# A nanobody against ribosomal protein uS19

An exposed helical glutamate on small ribosomal subunit protein uS19 offers a binder both a charged side chain and a backbone to hydrogen-bond with. It is the landmark of the site that this nanobody covers. All structures and binding outcomes here are computational predictions, and none comes from an assay.

Target sequence: MGRSSKKGPYIDPKLKKKIDELNRTGERRVIRTWARDCTIFPEMVGHTIAVHDGRRHVPIYITEQMVGHKLGEFAPTRTYRGHGKDAERTTRRR

Starting nanobody: QVQLVESGGGLVQAGASLRLSCAASGSSSRITIVWGGWYRQAPGKQRELVAAIYSRLGYTNYADSVKGRFTISRDRAKNMVYLQMNSLKPEDTAVYYCNFRFSRGFTGFQSWGQGTQVTVSS

A model of the two together, with the target as the first chain:
């Protein structure tokens, strides 16, 4: 795999700029992003970031234990629709 | 409900020091402090971050205007955050607010203190 991609430690510049501005002012608002590959960095802690899962932006509150993980890890894209008995029960009427 | 109380403000002359304290009370064992910060607001200006500390790792961040003069620290066991302010200047005159950000599982909230006045005379 290509090491030149830097996919593992990717920091999205637009997201970082927004985080830095909100931290400077103390203003709180939900930040929407598509940057699922963005590594969670310490300055994000305490913000709510809504990460796109392929259908909607899923709000995620960032905690210290999440630092170093990717945003997309907390907005899964395909775990649900094909597995649950809830989906089967919905189609069966009861 | 978590309440924040600031203390340690006052009137001092330029060059003096003050130490601000912020205490959090009312928290439960399921609520974790993830971020502690001091903000200040001077009359007619926007509130600005002065210093922040990330609770578990102790990583700190400072506004450029206070680097080398102010030190943020915390006591995690007591849910306290401190701001040591040295070499105070008239430009540091403001109401200082503490702000904690908390987590509960994958949700969270923040609280603000009521503020403590710091006045630095020339």
């Amino acid at each position: 795999m290509g090491r030149s991609s830097k996919k593992g430690p990717y920091i999205d510049p637009k997201l970082k700029k927004k985080i830095d501005e909100l931290n400077r002012t103390g203003e709180r608002r939900v930040i929407r992003t598509w940057a699922r590959d963005c590594t969670i960095f310490p300055e994000m802690v305490g913000h709510t970031i809504a990460v796109h899962d392929g259908r909607r932006h899923v709000p995620i509150y960032i905690t210290e234990q999440m630092v170093g993980h990717k945003l997309g890890e907390f907005a899964p894209t395909r775990t649900y629709r094909g597995h649950g008995k809830d989906a089967e029960r919905t189609t069966r009427r009861r | 409900q978590v309440q924040l109380v600031e203390s340690g403000g006052g009137l001092v002359q330029a060059g003096a020091s003050l130490r601000l304290s912020c205490a959090a009370s009312g928290s439960s064992s399921r609520i974790t402090i993830v971020w502690g910060g001091w903000y200040r607001q001077a009359p007619g200006k926007q509130r600005e971050l002065v210093a922040a500390i990330y609770s578990r790792l102790g990583y700190t961040n400072y506004a450029d205007s206070v680097k080398g003069r102010f030190t943020i620290s915390r006591d995690r066991a007591k849910n306290m955050v401190y701001l040591q302010m040295n070499s105070l200047k008239p430009e540091d005159t403001a109401v200082y607010y503490c702000n904690f950000r908390f987590s509960r599982g994958f949700t969270g909230f923040q609280s603000w203190g009521q503020g403590t006045q710091v006045t630095v005379s020339s």

Numbering runs sequentially along each chain and follows no antibody scheme. The landmark is target E64, which hydrogen-bonds to S55 and R56 in the binder's CDR2. Binder Y54 and Y59 lie on target P42 and E43, CDR1 touches target V45, and CDR3 runs along the strand residues G46 and Y61. The binder's framework holds the target stretch from N23 to G26.

Each round applies one or more edits to the parent sequence, the best design so far, and is judged against it.

## The loops around target E64 and Y61

Round 1 puts S55→H into CDR2, an edit predicted to preserve binding to the target. Binder S55 makes a backbone hydrogen bond to target E64, whereas the histidine only grazes that residue. The backbone of binder L57 picks up a bond to E64, which may make up the difference. The parent sequence stays.

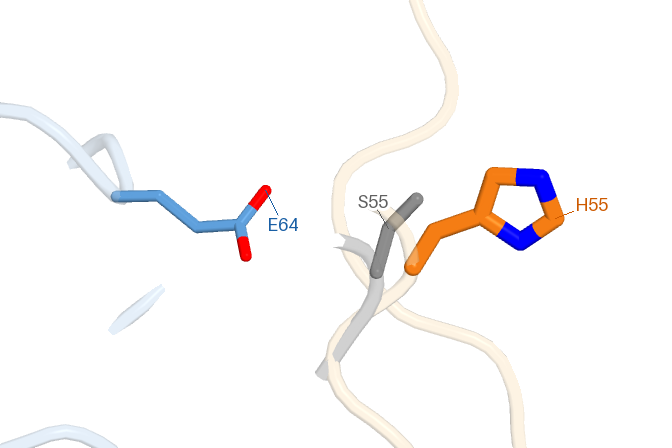
S55→H beside target E64, with the old side chain in gray, the new one in orange and target residues in blue. In every panel, a dashed line is a polar contact in that particular model; the description keeps to bonds found in a majority of the models.

Under F106→D and T107→A, the CDR3 edits of round 2, modelled binding is maintained. Both positions only brush target Y61 before and after, and binder L57 again gains a backbone bond to E64. Even trading an aromatic ring for a charge makes little difference, which suggests that this stretch carries little of the interface. Neither edit is kept.

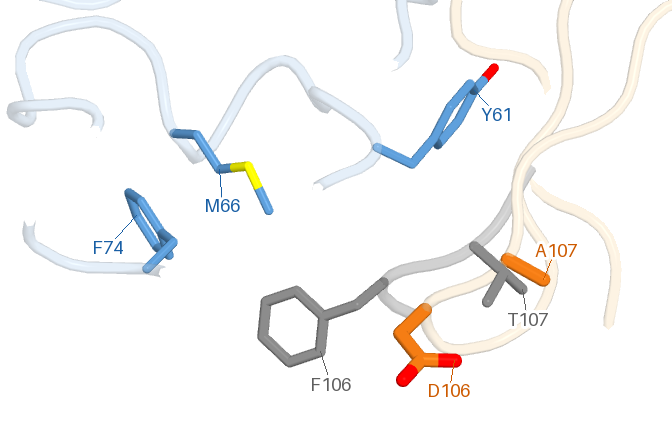
F106→D and T107→A with target Y61, M66 and F74.

Once round 3 introduces Y54→W and S55→H in CDR2, the predicted interaction persists about unaltered. Like the tyrosine, W54 rests on target P42, E43 and V45, and it adds contact with E64 and a hydrogen bond to the P42 backbone. Position 55 retains its backbone bond to E64, and binder G108 gains one to target R28. The larger ring apparently fits, but the pair brings no advantage and is dropped.

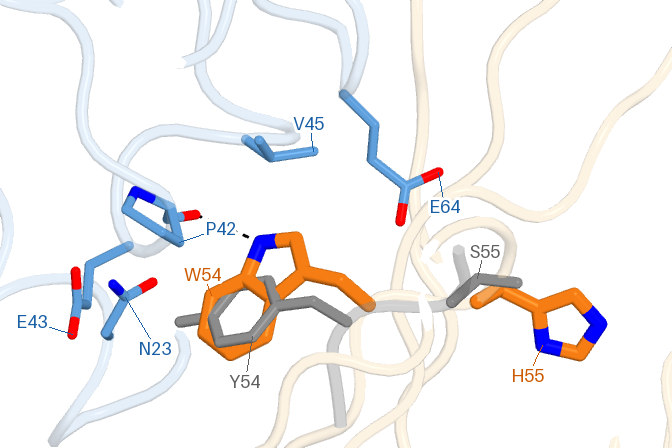
Y54→W and S55→H with target N23, P42, E43, V45 and E64.

Computationally, the binder carrying W35→Y in round 4 binds comparably to the parent sequence. This CDR1 tryptophan skims target V45, and the tyrosine skims target N23 instead. Binder R56 gains a salt bridge to E64. Neither aromatic ring seems to be an anchor, and W35 stays.

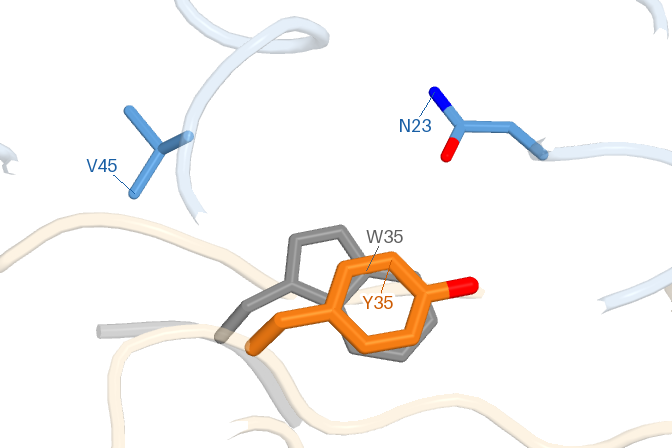
W35→Y with target N23 and V45.

With S103→W in round 5, the binder is expected to hold the target much as before. The CDR3 serine hardly reaches target Y61 and T63, while the broad indole ring lies against both. Binder Y54 and S55 also gain hydrogen bonds to target E43 and E64, respectively. The added contact brings no evident benefit, so the edit is left out.

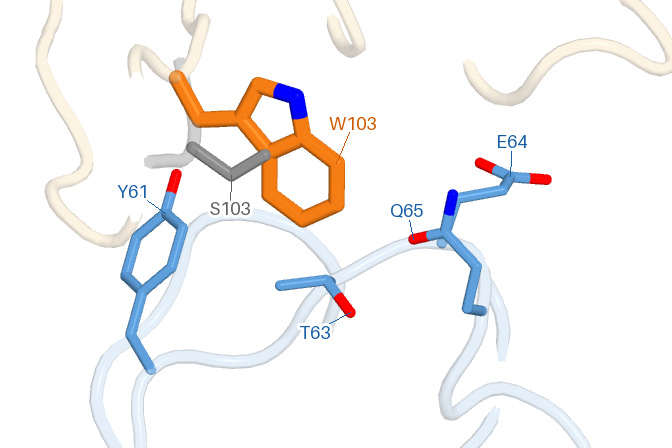
S103→W with target Y61, T63, E64 and Q65.

## CDR3 at the target strand and CDR2 at the helices

Engineered into the parent sequence in round 6, G108→M loosens predicted binding. The CDR3 glycine sits at the edge of target R28 and Y61, and with methionine the complex can no longer be modelled reliably. A long side chain may crowd the target or disturb the shape of the loop, although no contacts are available to confirm either idea. G108 is retained.

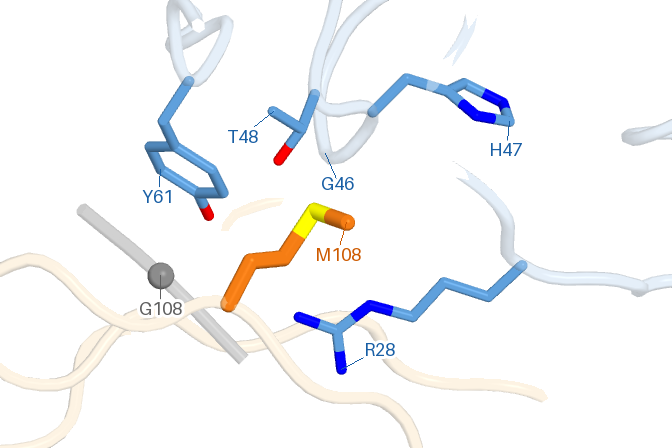
G108→M with target R28, G46, H47, T48 and Y61.

Under Y54→N and T107→I in round 7, computed binding is impaired, and the binder's placement becomes uncertain. In the parent sequence, Y54 covers target P42, E43 and V45, while T107 scarcely meets Y61. Losing the ring is a plausible cause, since tryptophan is tolerated at 54 and asparagine offers far less packing surface. The isoleucine could also be responsible, and both edits are discarded.

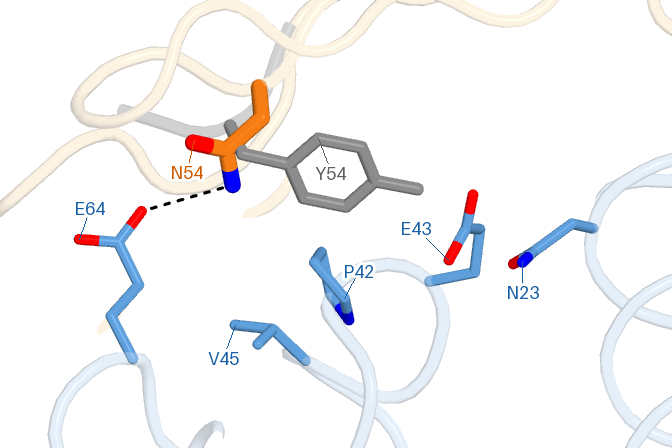
Y54→N with target N23, P42, E43, V45 and E64.

When round 8 brings in L57→M and G105→V, the modelled interaction holds steady. In CDR2, methionine grazes target E64 just as leucine does. In CDR3, the glycine's faint contact with target T63 gives way to a valine with no consistent partner. Both positions appear peripheral, and the parent sequence is unchanged.

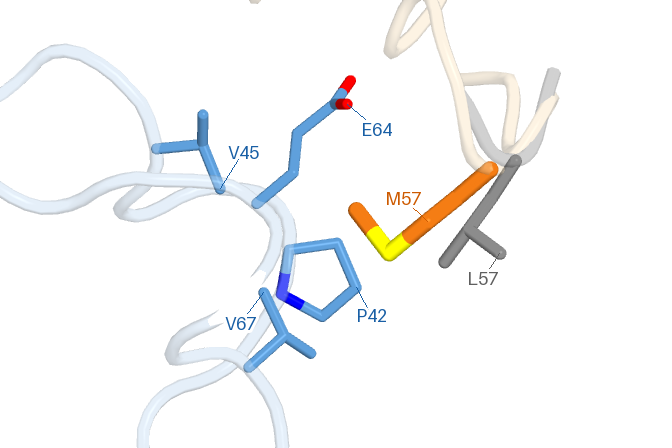
L57→M with target P42, V45, E64 and V67.

In round 9, the binder carrying L57→H and G108→M compares unfavorably with the parent sequence in predicted binding. The light contacts of L57 with target E64 and of G108 with target R28 and Y61 give way to an unreliable model. G108→M has this effect by itself, so the result says little about histidine at 57. Neither edit is kept.

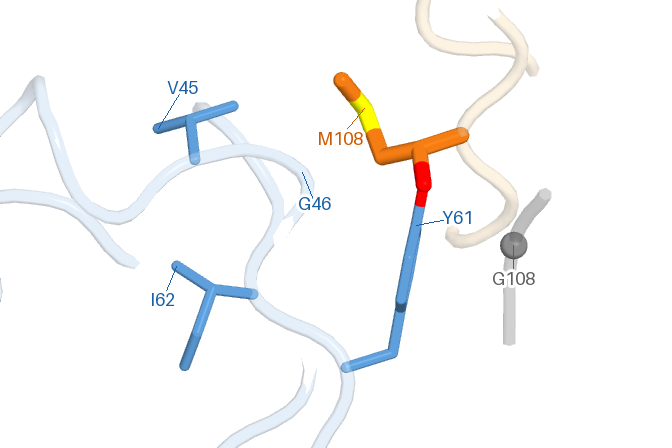
G108→M with target V45, G46, Y61 and I62.

With R56→Y and Q110→M in round 10, the binder is predicted to grip the target about as before. Position 56 trades its backbone-mediated hydrogen bonds with target E64 for ring packing on the same residue. In CDR3, methionine lies on target R28 as glutamine does, and binder R101 gains packing on target H47. A positive charge at 56 seems dispensable despite the nearby glutamate. The pair is not carried forward.

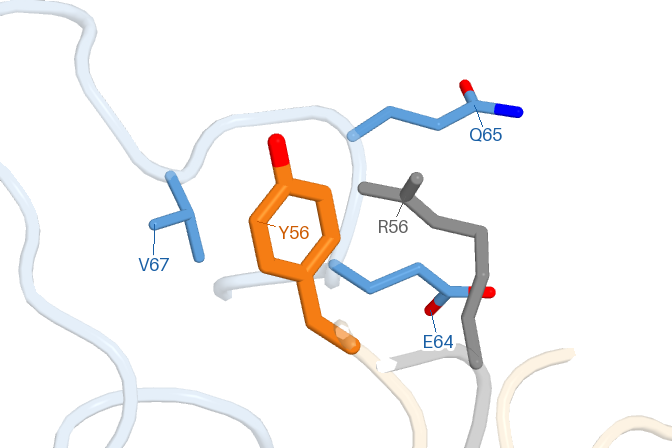
R56→Y with target E64, Q65 and V67.

Placed in the parent sequence in round 11, F106→Y leaves computed binding essentially intact. Either ring makes only glancing contact with target Y61, and the added hydroxyl finds no partner on the target. This fits the tolerance of aspartate at the same position, and F106 stays.

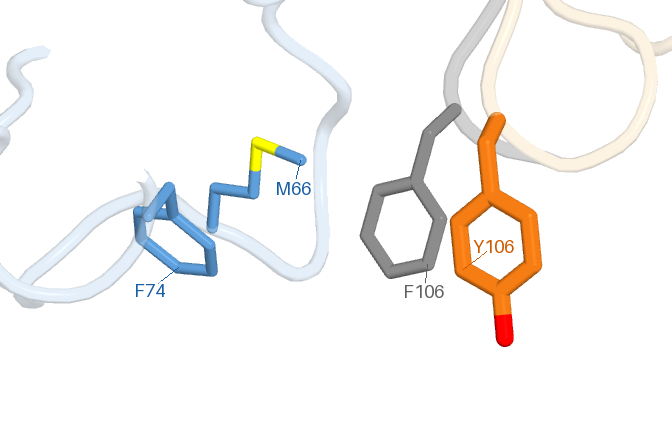
F106→Y with target M66 and F74.

## The rim around target P42, Y61 and N23

Under Y59→H and S103→N in round 12, predicted binding is improved. In CDR2, H59 keeps the tyrosine's packing on target P42 but lacks its hydrogen bond to E43. In CDR3, N103 lightly touches target Y61 and T63, as serine does, and also reaches E64. Elsewhere, binder R76 forms a salt bridge with E64 and R101 packs on target H47. The gain may come from a small shift of the whole binder, and neither edit can be credited alone. Both enter the parent sequence.

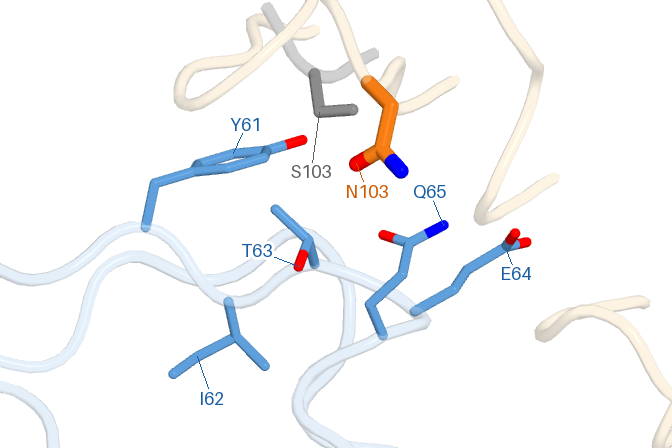
S103→N with target Y61, I62, T63, E64 and Q65.

Once S55→N and G108→R are introduced in round 13, the predicted interaction weakens sharply. In the parent sequence, S55 sits lightly against target P42 and E64, and G108 against Y61. The variant has no dependable bound arrangement. Another long side chain at 108 is the likelier culprit, given the methionine result and the tolerance of histidine at 55, but the asparagine is not tested alone. Both edits are dropped.

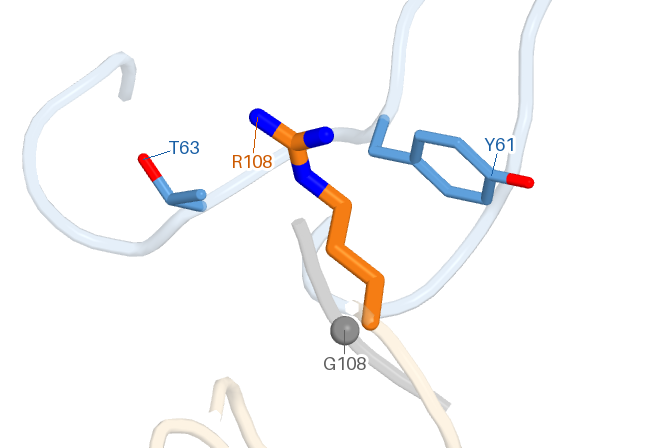
G108→R with target Y61 and T63.

Computationally, the binder carrying W35→R in round 14 binds more favorably than the parent sequence. The tryptophan here packs against target N23, which the arginine only skims. The salt bridge from binder R76 to E64 disappears, but CDR2 gains packing: Y54 on target V45, R56 on E64 and L57 on P42. Replacing a rigid ring with a flexible chain may let the neighboring loop settle closer, since the arginine's own contacts do not explain the gain. R35 joins the parent sequence.

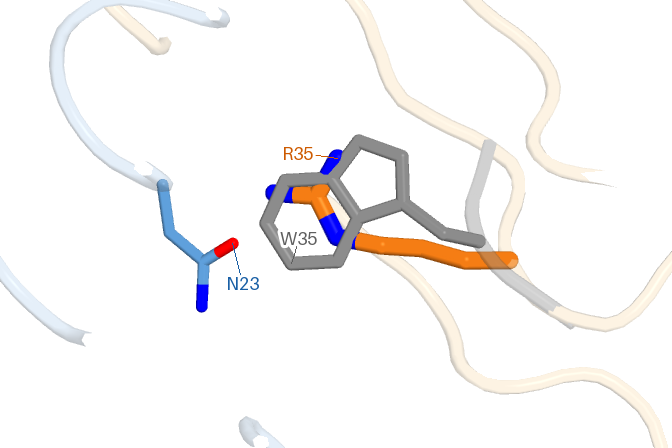
W35→R beside target N23.

## Target G46 and the neighboring strand

With R56→Y, R101→L, F102→Y and F109→I in round 15, the binder is predicted to bind the target more tightly. Y56 keeps the arginine's backbone bond and packing with target E64, and extends onto P42 and V67, whose nonpolar surfaces suit a ring. L101 still rests on target G46 but gives up the arginine's hydrogen bonds to N23, H47 and the V45 backbone, along with its packing on H47. Position 102 loses its backbone bond to target Y61 and position 109 its faint touch on R28, leaving both without a steady partner.

Elsewhere, binder R47 bonds to the target T25 backbone and S55 to E64, while Y54 comes off V45 and L57 off P42. The wider reach of Y56 may help, but the same edit brings no gain alongside Q110→M in round 10, so the credit belongs to the set. All four edits are carried forward.

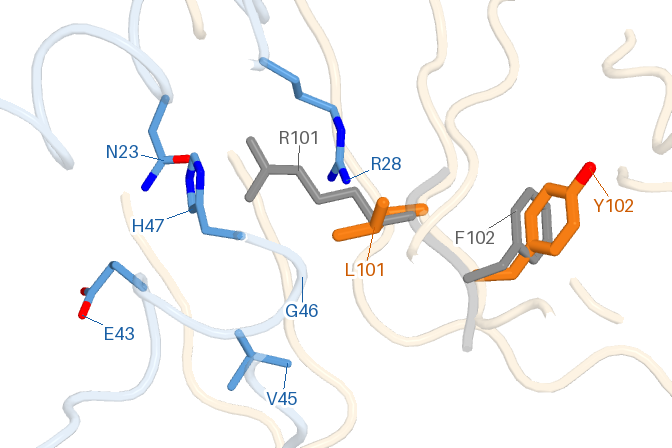
R101→L and F102→Y with target N23, R28, E43, V45, G46 and H47.

Added to the parent sequence in round 16, S55→H and G108→P preserve modelled binding. H55 only grazes target E64, where serine makes a hydrogen bond. P108 packs on target Y61 in place of the glycine's backbone bond to it. Binder Y54 regains target V45 and L57 packs on E64, while Y56 loses P42 and V67. These exchanges seem to balance, and compact proline appears acceptable at 108 in this setting. Neither edit is kept.

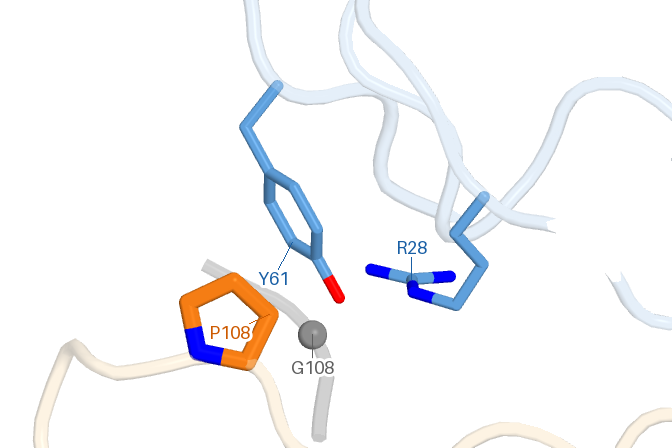
G108→P with target R28 and Y61.

## The resulting design

The best design comes from round 15 and carries W35→R, R56→Y, Y59→H, R101→L, F102→Y, S103→N and F109→I. Its predicted binding is far better than that of the starting nanobody, although confidence in the modelled interface is only moderate.

Final nanobody: QVQLVESGGGLVQAGASLRLSCAASGSSSRITIVRGGWYRQAPGKQRELVAAIYSYLGHTNYADSVKGRFTISRDRAKNMVYLQMNSLKPEDTAVYYCNFLYNRGFTGIQSWGQGTQVTVSS

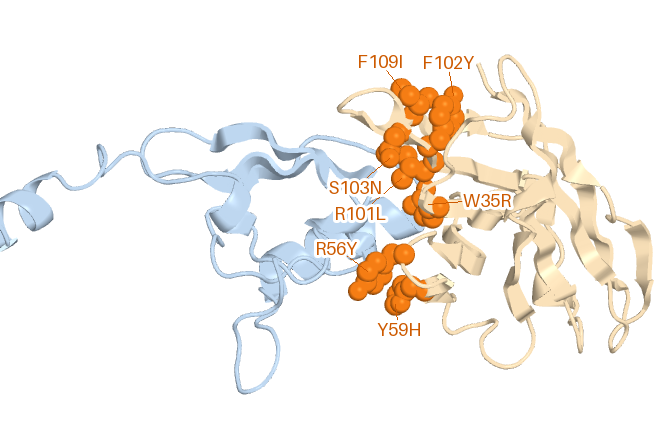
The whole final complex, with the target in pale blue, the binder in pale orange and the side chains that differ from the start as orange spheres.

## What the target wants from a binder

The predictions favor a CDR2 that combines ring packing with hydrogen bonds across target P42, E43 and E64. Binder 54 appears to need a large aromatic side chain. In the best design, S55 bonds to E64, Y56 spans P42, E64 and V67, and H59 lies on P42 and bonds to E43. Salt bridges to E64 come and go without tracking the outcome.

Along the target strands, the favored design has leucine at binder 101 on G46, with asparagine at 103 and the backbone of G108 bonding to Y61. Binder Q110 packs on target R28 and bonds to the G26 backbone. In CDR1, V34 covers target V45, and arginine is preferred to tryptophan at 35. Framework residues Y39, R47, L49 and W112 hold target N23 to G26 through packing and bonds to its backbone, though no edit tests them.

The predictions argue against long side chains at binder 108 and, less firmly, against a small polar residue at 54. Extra bulk at 103 and the substitutions tried at 105 and 106 offer no predicted gain.